Side-chain edits in a minibinder against a Thermocrispum ANTAR domain-containing protein

The target was an ANTAR domain-containing protein from Thermocrispum.

Target sequence: MPRSREAELLKTVQHYKTLSEQLQHALESRIAIEQAKGILSERYRITVDEAFQLLRSYCRAHNLKIADAARALTVRPEKPTAPTGHAVA

Starting binder: SSFKSIRNLLIKMLLKKAIEAFTEIMVKGAAKILESGEDSEKELRAFIEAFKGFLEFLVKIMRLLDDDDDDDEEDEEEERVARRLRRLRRRRRR

All structures and binding effects here were predicted by computer, not measured.

The Ala30Asn, Glu74Gln variant was predicted to bind the target worse than the starting design. Binder Asn30 still touched target Val13, but set a polar amide against that nonpolar side chain. Binder Gln74 gained a hydrogen bond to the backbone of target Ala26, while losing contact with Ile33 and giving up a negative charge beside Arg30. Either edit could have been responsible, and the start remained the working design.

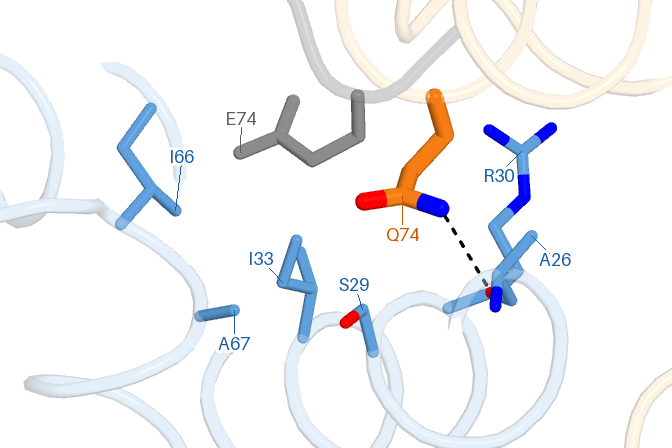
Glu74Gln near target Ala26, Ser29, Arg30 and Ile33, with the old side chain gray, the new one orange and target residues blue. Here and below, any dashes link polar atoms that lie close in one sampled model; some don't hold up in repeat predictions, and the text doesn't count them.

The Ala30Gly, Glu41Leu, Asp67Ser, Asp69Asn variant was expected to show far weaker binding than the working design. No reliable complex emerged. Glycine removed the methyl group that had met target Val13, and leucine could not replace the salt bridge from binder Glu41 to target Arg5. Neither aspartate had made a lasting contact.

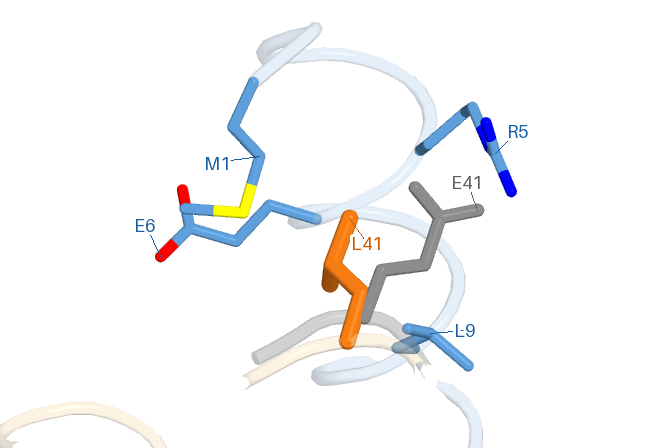
Glu41Leu with target Met1, Arg5, Glu6 and Leu9.

Modeling suggested that, upon Glu41Ile, the binder lost much of its affinity. Again it could not be placed with confidence. Glu41, in the binder's second helix, had lain against target Met1, Arg5 and Leu9. Since both leucine and isoleucine variants fared badly, an acidic or at least polar side chain probably suited the spot beside Arg5.

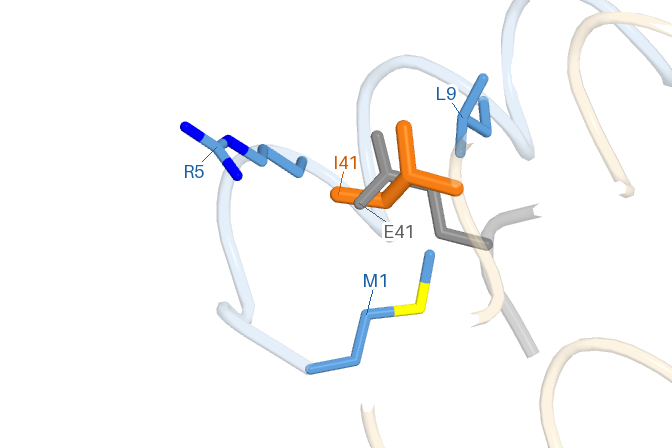
Glu41Ile with target Met1, Arg5 and Leu9.

For the Leu15Ser variant, predicted binding was far weaker, with no dependable docking. Leu15, in the binder's first helix, had only grazed target Leu27, so its contacts did not explain the loss. It may have supported the binder's own fold.

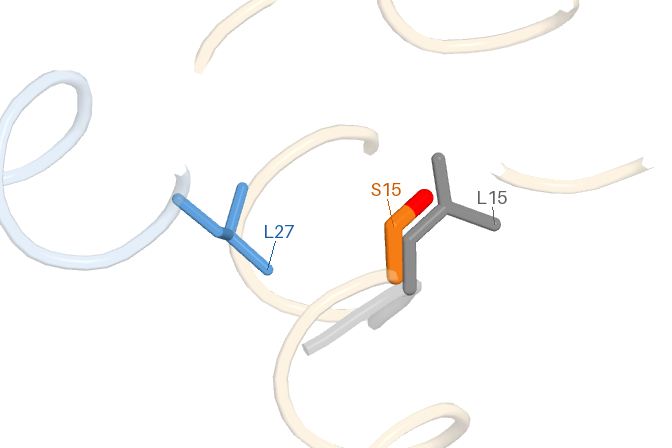
Leu15Ser with target Leu27.

The Thr23Tyr variant bound far worse in the prediction and found no convincing position on the target. Binder Thr23 had fitted against target Lys17 and Ser20, hydrogen-bonding to the serine. A bulky ring was probably too large for that space.

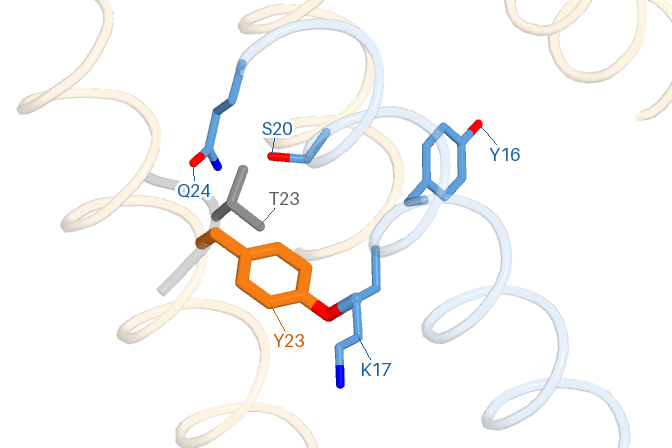
Thr23Tyr with target Tyr16, Lys17, Ser20 and Gln24.

The Leu9Met, Leu44Arg, Leu55Ala, Glu77Tyr variant was expected to bind far more weakly, and its placement was uncertain. The binder's Leu9 had touched target Ile31, its Leu44 target Leu9, and its Leu55 target Tyr16, Ser20 and Leu23. Its Glu77 had hydrogen-bonded to target His25. Adding charge at one nonpolar contact and shrinking another were plausible causes, though no edit was isolated.

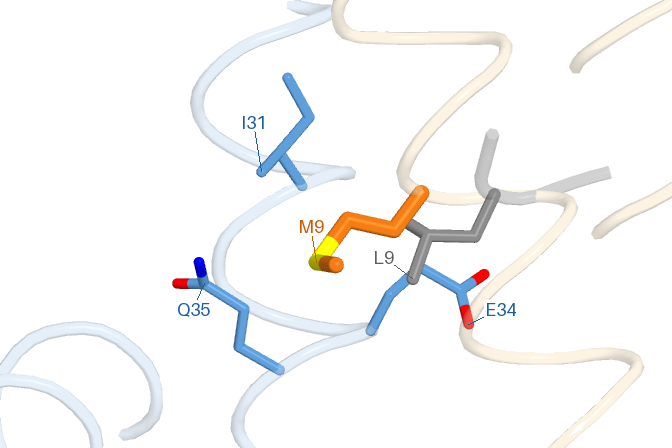
Leu9Met with target Ile31, Glu34 and Gln35.

Upon Ser5His, the binder gained modeled affinity. Ser5, near the start of its first helix, had scarcely reached target Glu34. Histidine hydrogen-bonded to that residue's side chain and backbone and rested against target Val48, while binder Lys12 gained a salt bridge to Glu34. A larger polar ring apparently suited this mixed acidic and nonpolar patch. This variant became the working design.

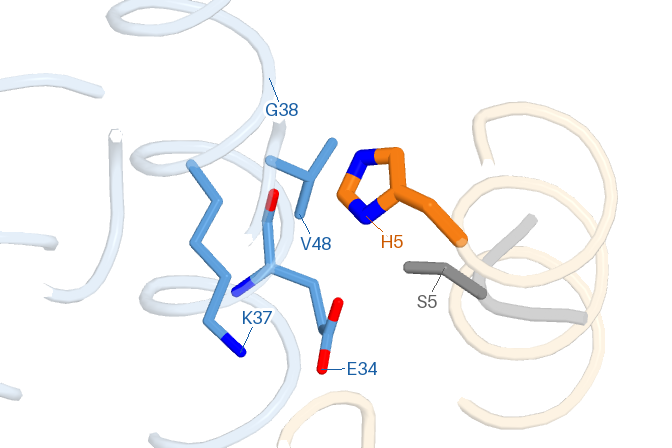
Ser5His with target Glu34, Lys37, Gly38 and Val48.

Predicted binding of the Phe51Met variant was on par with the working design. In the binder's second helix, methionine kept the contact with target Tyr16 and traded Lys17 for Val13. Nonpolar bulk seemed sufficient here without a ring. The edit was not kept.

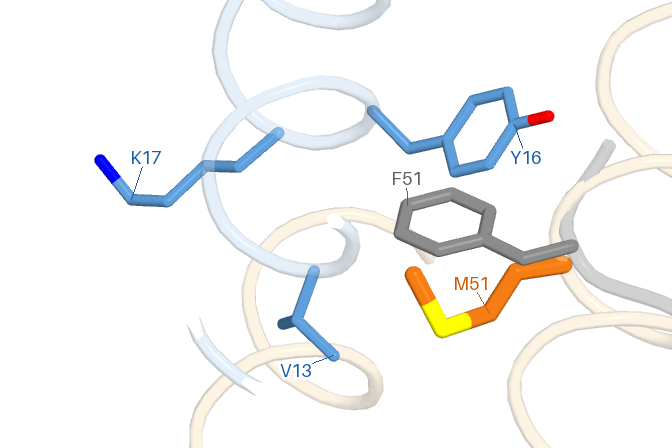
Phe51Met with target Val13, Tyr16 and Lys17.

The Val27Met variant was predicted to bind about as well. The longer binder side chain stayed on target Lys17 and also reached Val13, but the extra contact brought no evident benefit. Valine stayed.

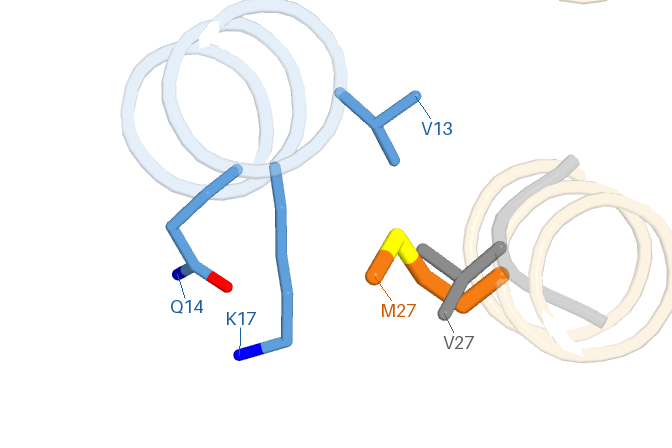
Val27Met with target Val13, Gln14 and Lys17.

The Lys16Arg, Ile48Lys, Met62Leu, Asp66Glu variant was expected to show weaker binding. Binder Arg16 added a salt bridge to target Glu28, and Leu62 and Glu66 preserved their predecessors' contacts. Binder Lys48, however, lost the isoleucine's contacts with target Leu9 and Val13. Placing a charge on that nonpolar surface was the likeliest cost, although the edits were not separated. All four were dropped.

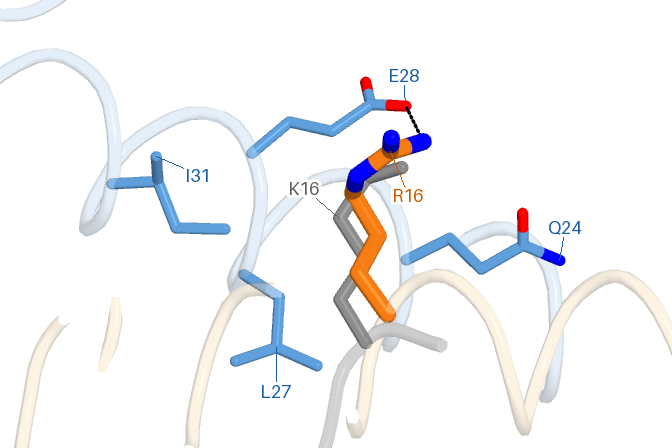
Lys16Arg with target Gln24, Leu27, Glu28 and Ile31.

Modeling suggested that, upon Phe47Leu, the binder gained affinity. Neither residue at this second-helix position consistently touched the target, so direct contacts offered no explanation. The smaller side chain may have adjusted how the binder's helices fitted together. Leu47 entered the working design.

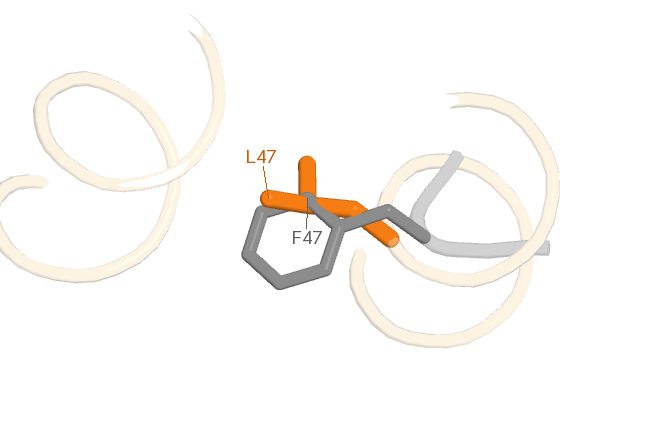
Phe47Leu, with no target residue close enough to be drawn.

For the Glu20Arg, Leu44Asn, Glu73Lys, Glu77Phe variant, computed binding was far weaker. Binder Arg20 only brushed target Gln24, Phe77 lost the glutamate's light contact with target His25 and Ala26, and position 73 stayed off the interface. Binder Asn44 still met target Leu9, now with a polar group. Both variants that made position 44 polar had fared badly, suggesting a need for nonpolar character, but each carried other edits. The working design was unchanged.

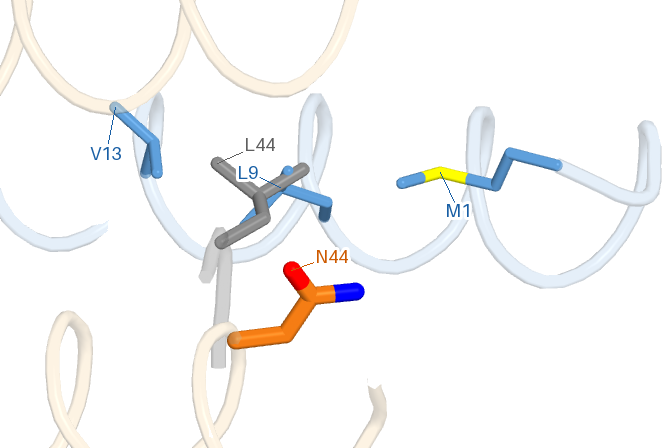
Leu44Asn with target Met1, Leu9 and Val13.

The Glu20Lys variant bound about as well in the prediction. Binder Lys20 kept the contact with target Gln24 and removed a like-charge pairing with target Glu28, but formed no salt bridge. Charge here seemed to matter little, and Glu20 was retained.

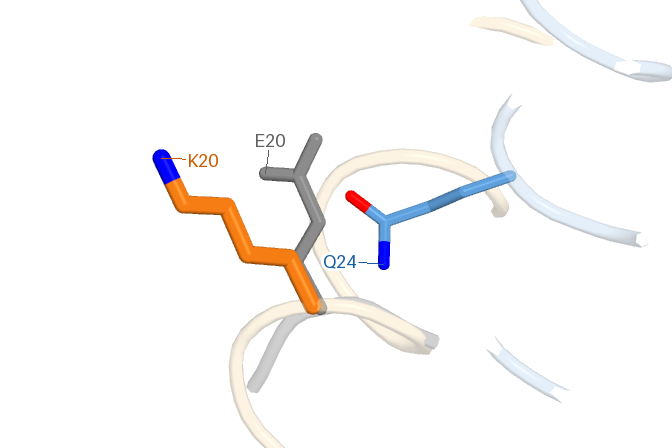
Glu20Lys with target Gln24.

The Met13Ile, Lys16Arg, Leu34Tyr, Asp71Ile variant was expected to show stronger binding. Binder Ile13 stayed on target Ile31. Binder Arg16 kept the salt bridge to target Glu28 that lysine had by then formed, and added contact with Leu27. Binder Tyr34 remained on target Glu6 and Leu10 and also reached Arg3, with a backbone hydrogen bond. In the binder's loop, Ile71 left the interface, ending both a salt bridge to target Lys37 and an unfavorable approach to Glu34. Broader packing may have helped, but no single edit could be credited. All four were carried forward.

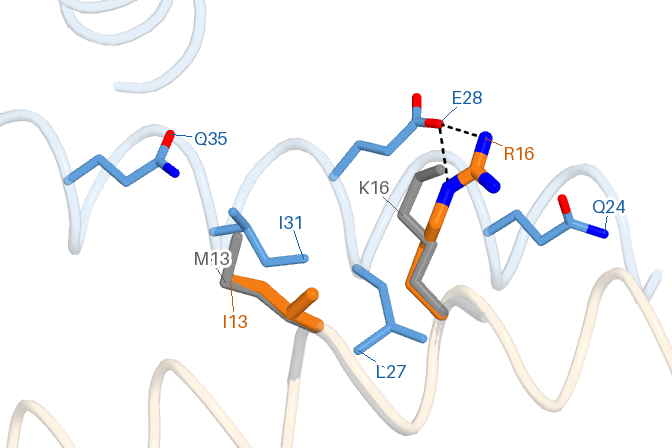
Lys16Arg and Met13Ile with target Gln24, Leu27, Glu28, Ile31 and Gln35.

Upon Lys12Phe and Glu43Lys, the binder gained predicted affinity. Binder Phe12 gave up the salt bridge to target Glu34 but lay against Leu27, Arg30, Ile31 and Glu34. A ring plausibly covered this partly nonpolar patch better, without putting a positive charge near Arg30. Position 43 had no stable target contact before or after, though an indirect contribution remained possible. Both edits joined the working design.

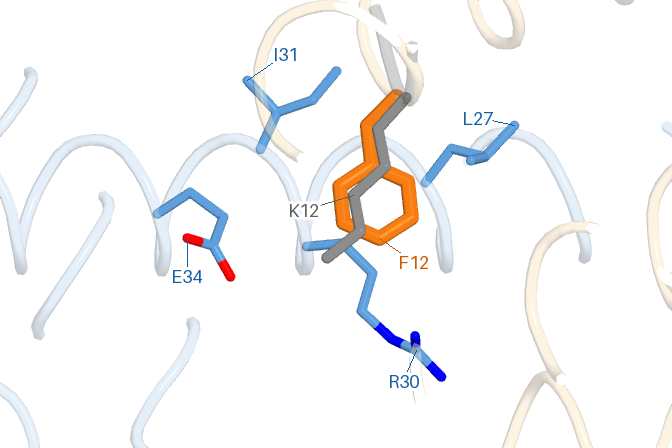
Lys12Phe with target Leu27, Arg30, Ile31 and Glu34.

Modeled binding of the Ser40Val variant was on par with the working design. Valine, in the binder's second helix, made firmer contact with target Glu6, but binder Tyr34 lost its hydrogen bond to target Arg3. The changes may have offset each other, and Ser40 stayed.

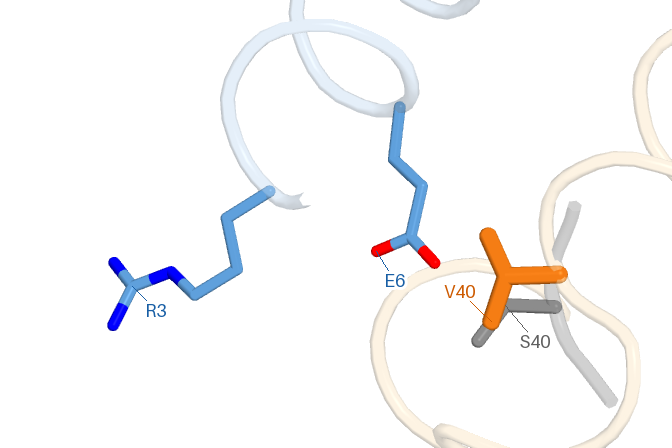
Ser40Val with target Arg3 and Glu6.

The best design therefore carried Ser5His, Lys12Phe, Met13Ile, Lys16Arg, Leu34Tyr, Glu43Lys, Phe47Leu and Asp71Ile. It was predicted to bind far better than the start, with a confidently modeled interface.

Final binder: SSFKHIRNLLIFILLRKAIEAFTEIMVKGAAKIYESGEDSEKKLRALIEAFKGFLEFLVKIMRLLDDDDDIDEEDEEEERVARRLRRLRRRRRR

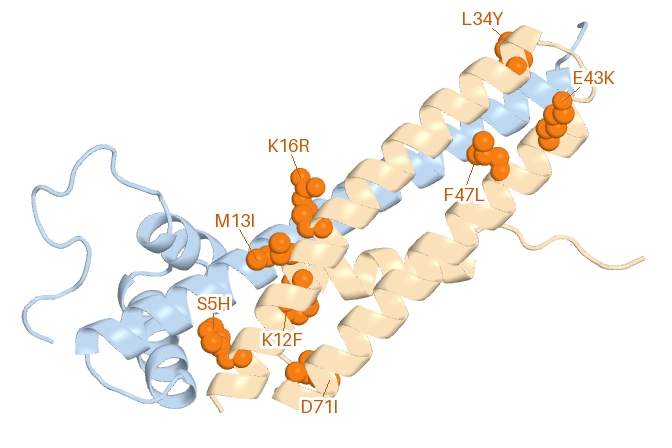
The final complex, with the target pale blue, the binder pale orange and side chains that differ from the start as orange spheres.

Overall, the predictions favored nonpolar cover along the target's long helical face. Binder Leu44 and Ile48 covered target Leu9, with Ile48 also reaching Val13. Binder Phe51 and Leu55 met target Tyr16, and methionine served about as well at 51. Binder Leu9, Phe12 and Ile13 gathered around target Ile31.

Polar side chains suited specific spots: histidine at binder position 5 for target Glu34, a compact threonine at 23 for target Ser20, and a basic residue at 16 for target Glu28. Binder Asp66, Asp75 and Glu78 paired with target Arg30. Glutamate was preferred at binder position 41, although its salt bridge to target Arg5 was absent from the final model. Leucine was favored at 15 and 47 despite little or no target contact.

The predictions argued against a bulky ring at binder position 23, serine at 15 and a branched nonpolar residue at 41. Less certainly, because those edits came in groups, they also argued against polar or charged side chains at 44 and 48.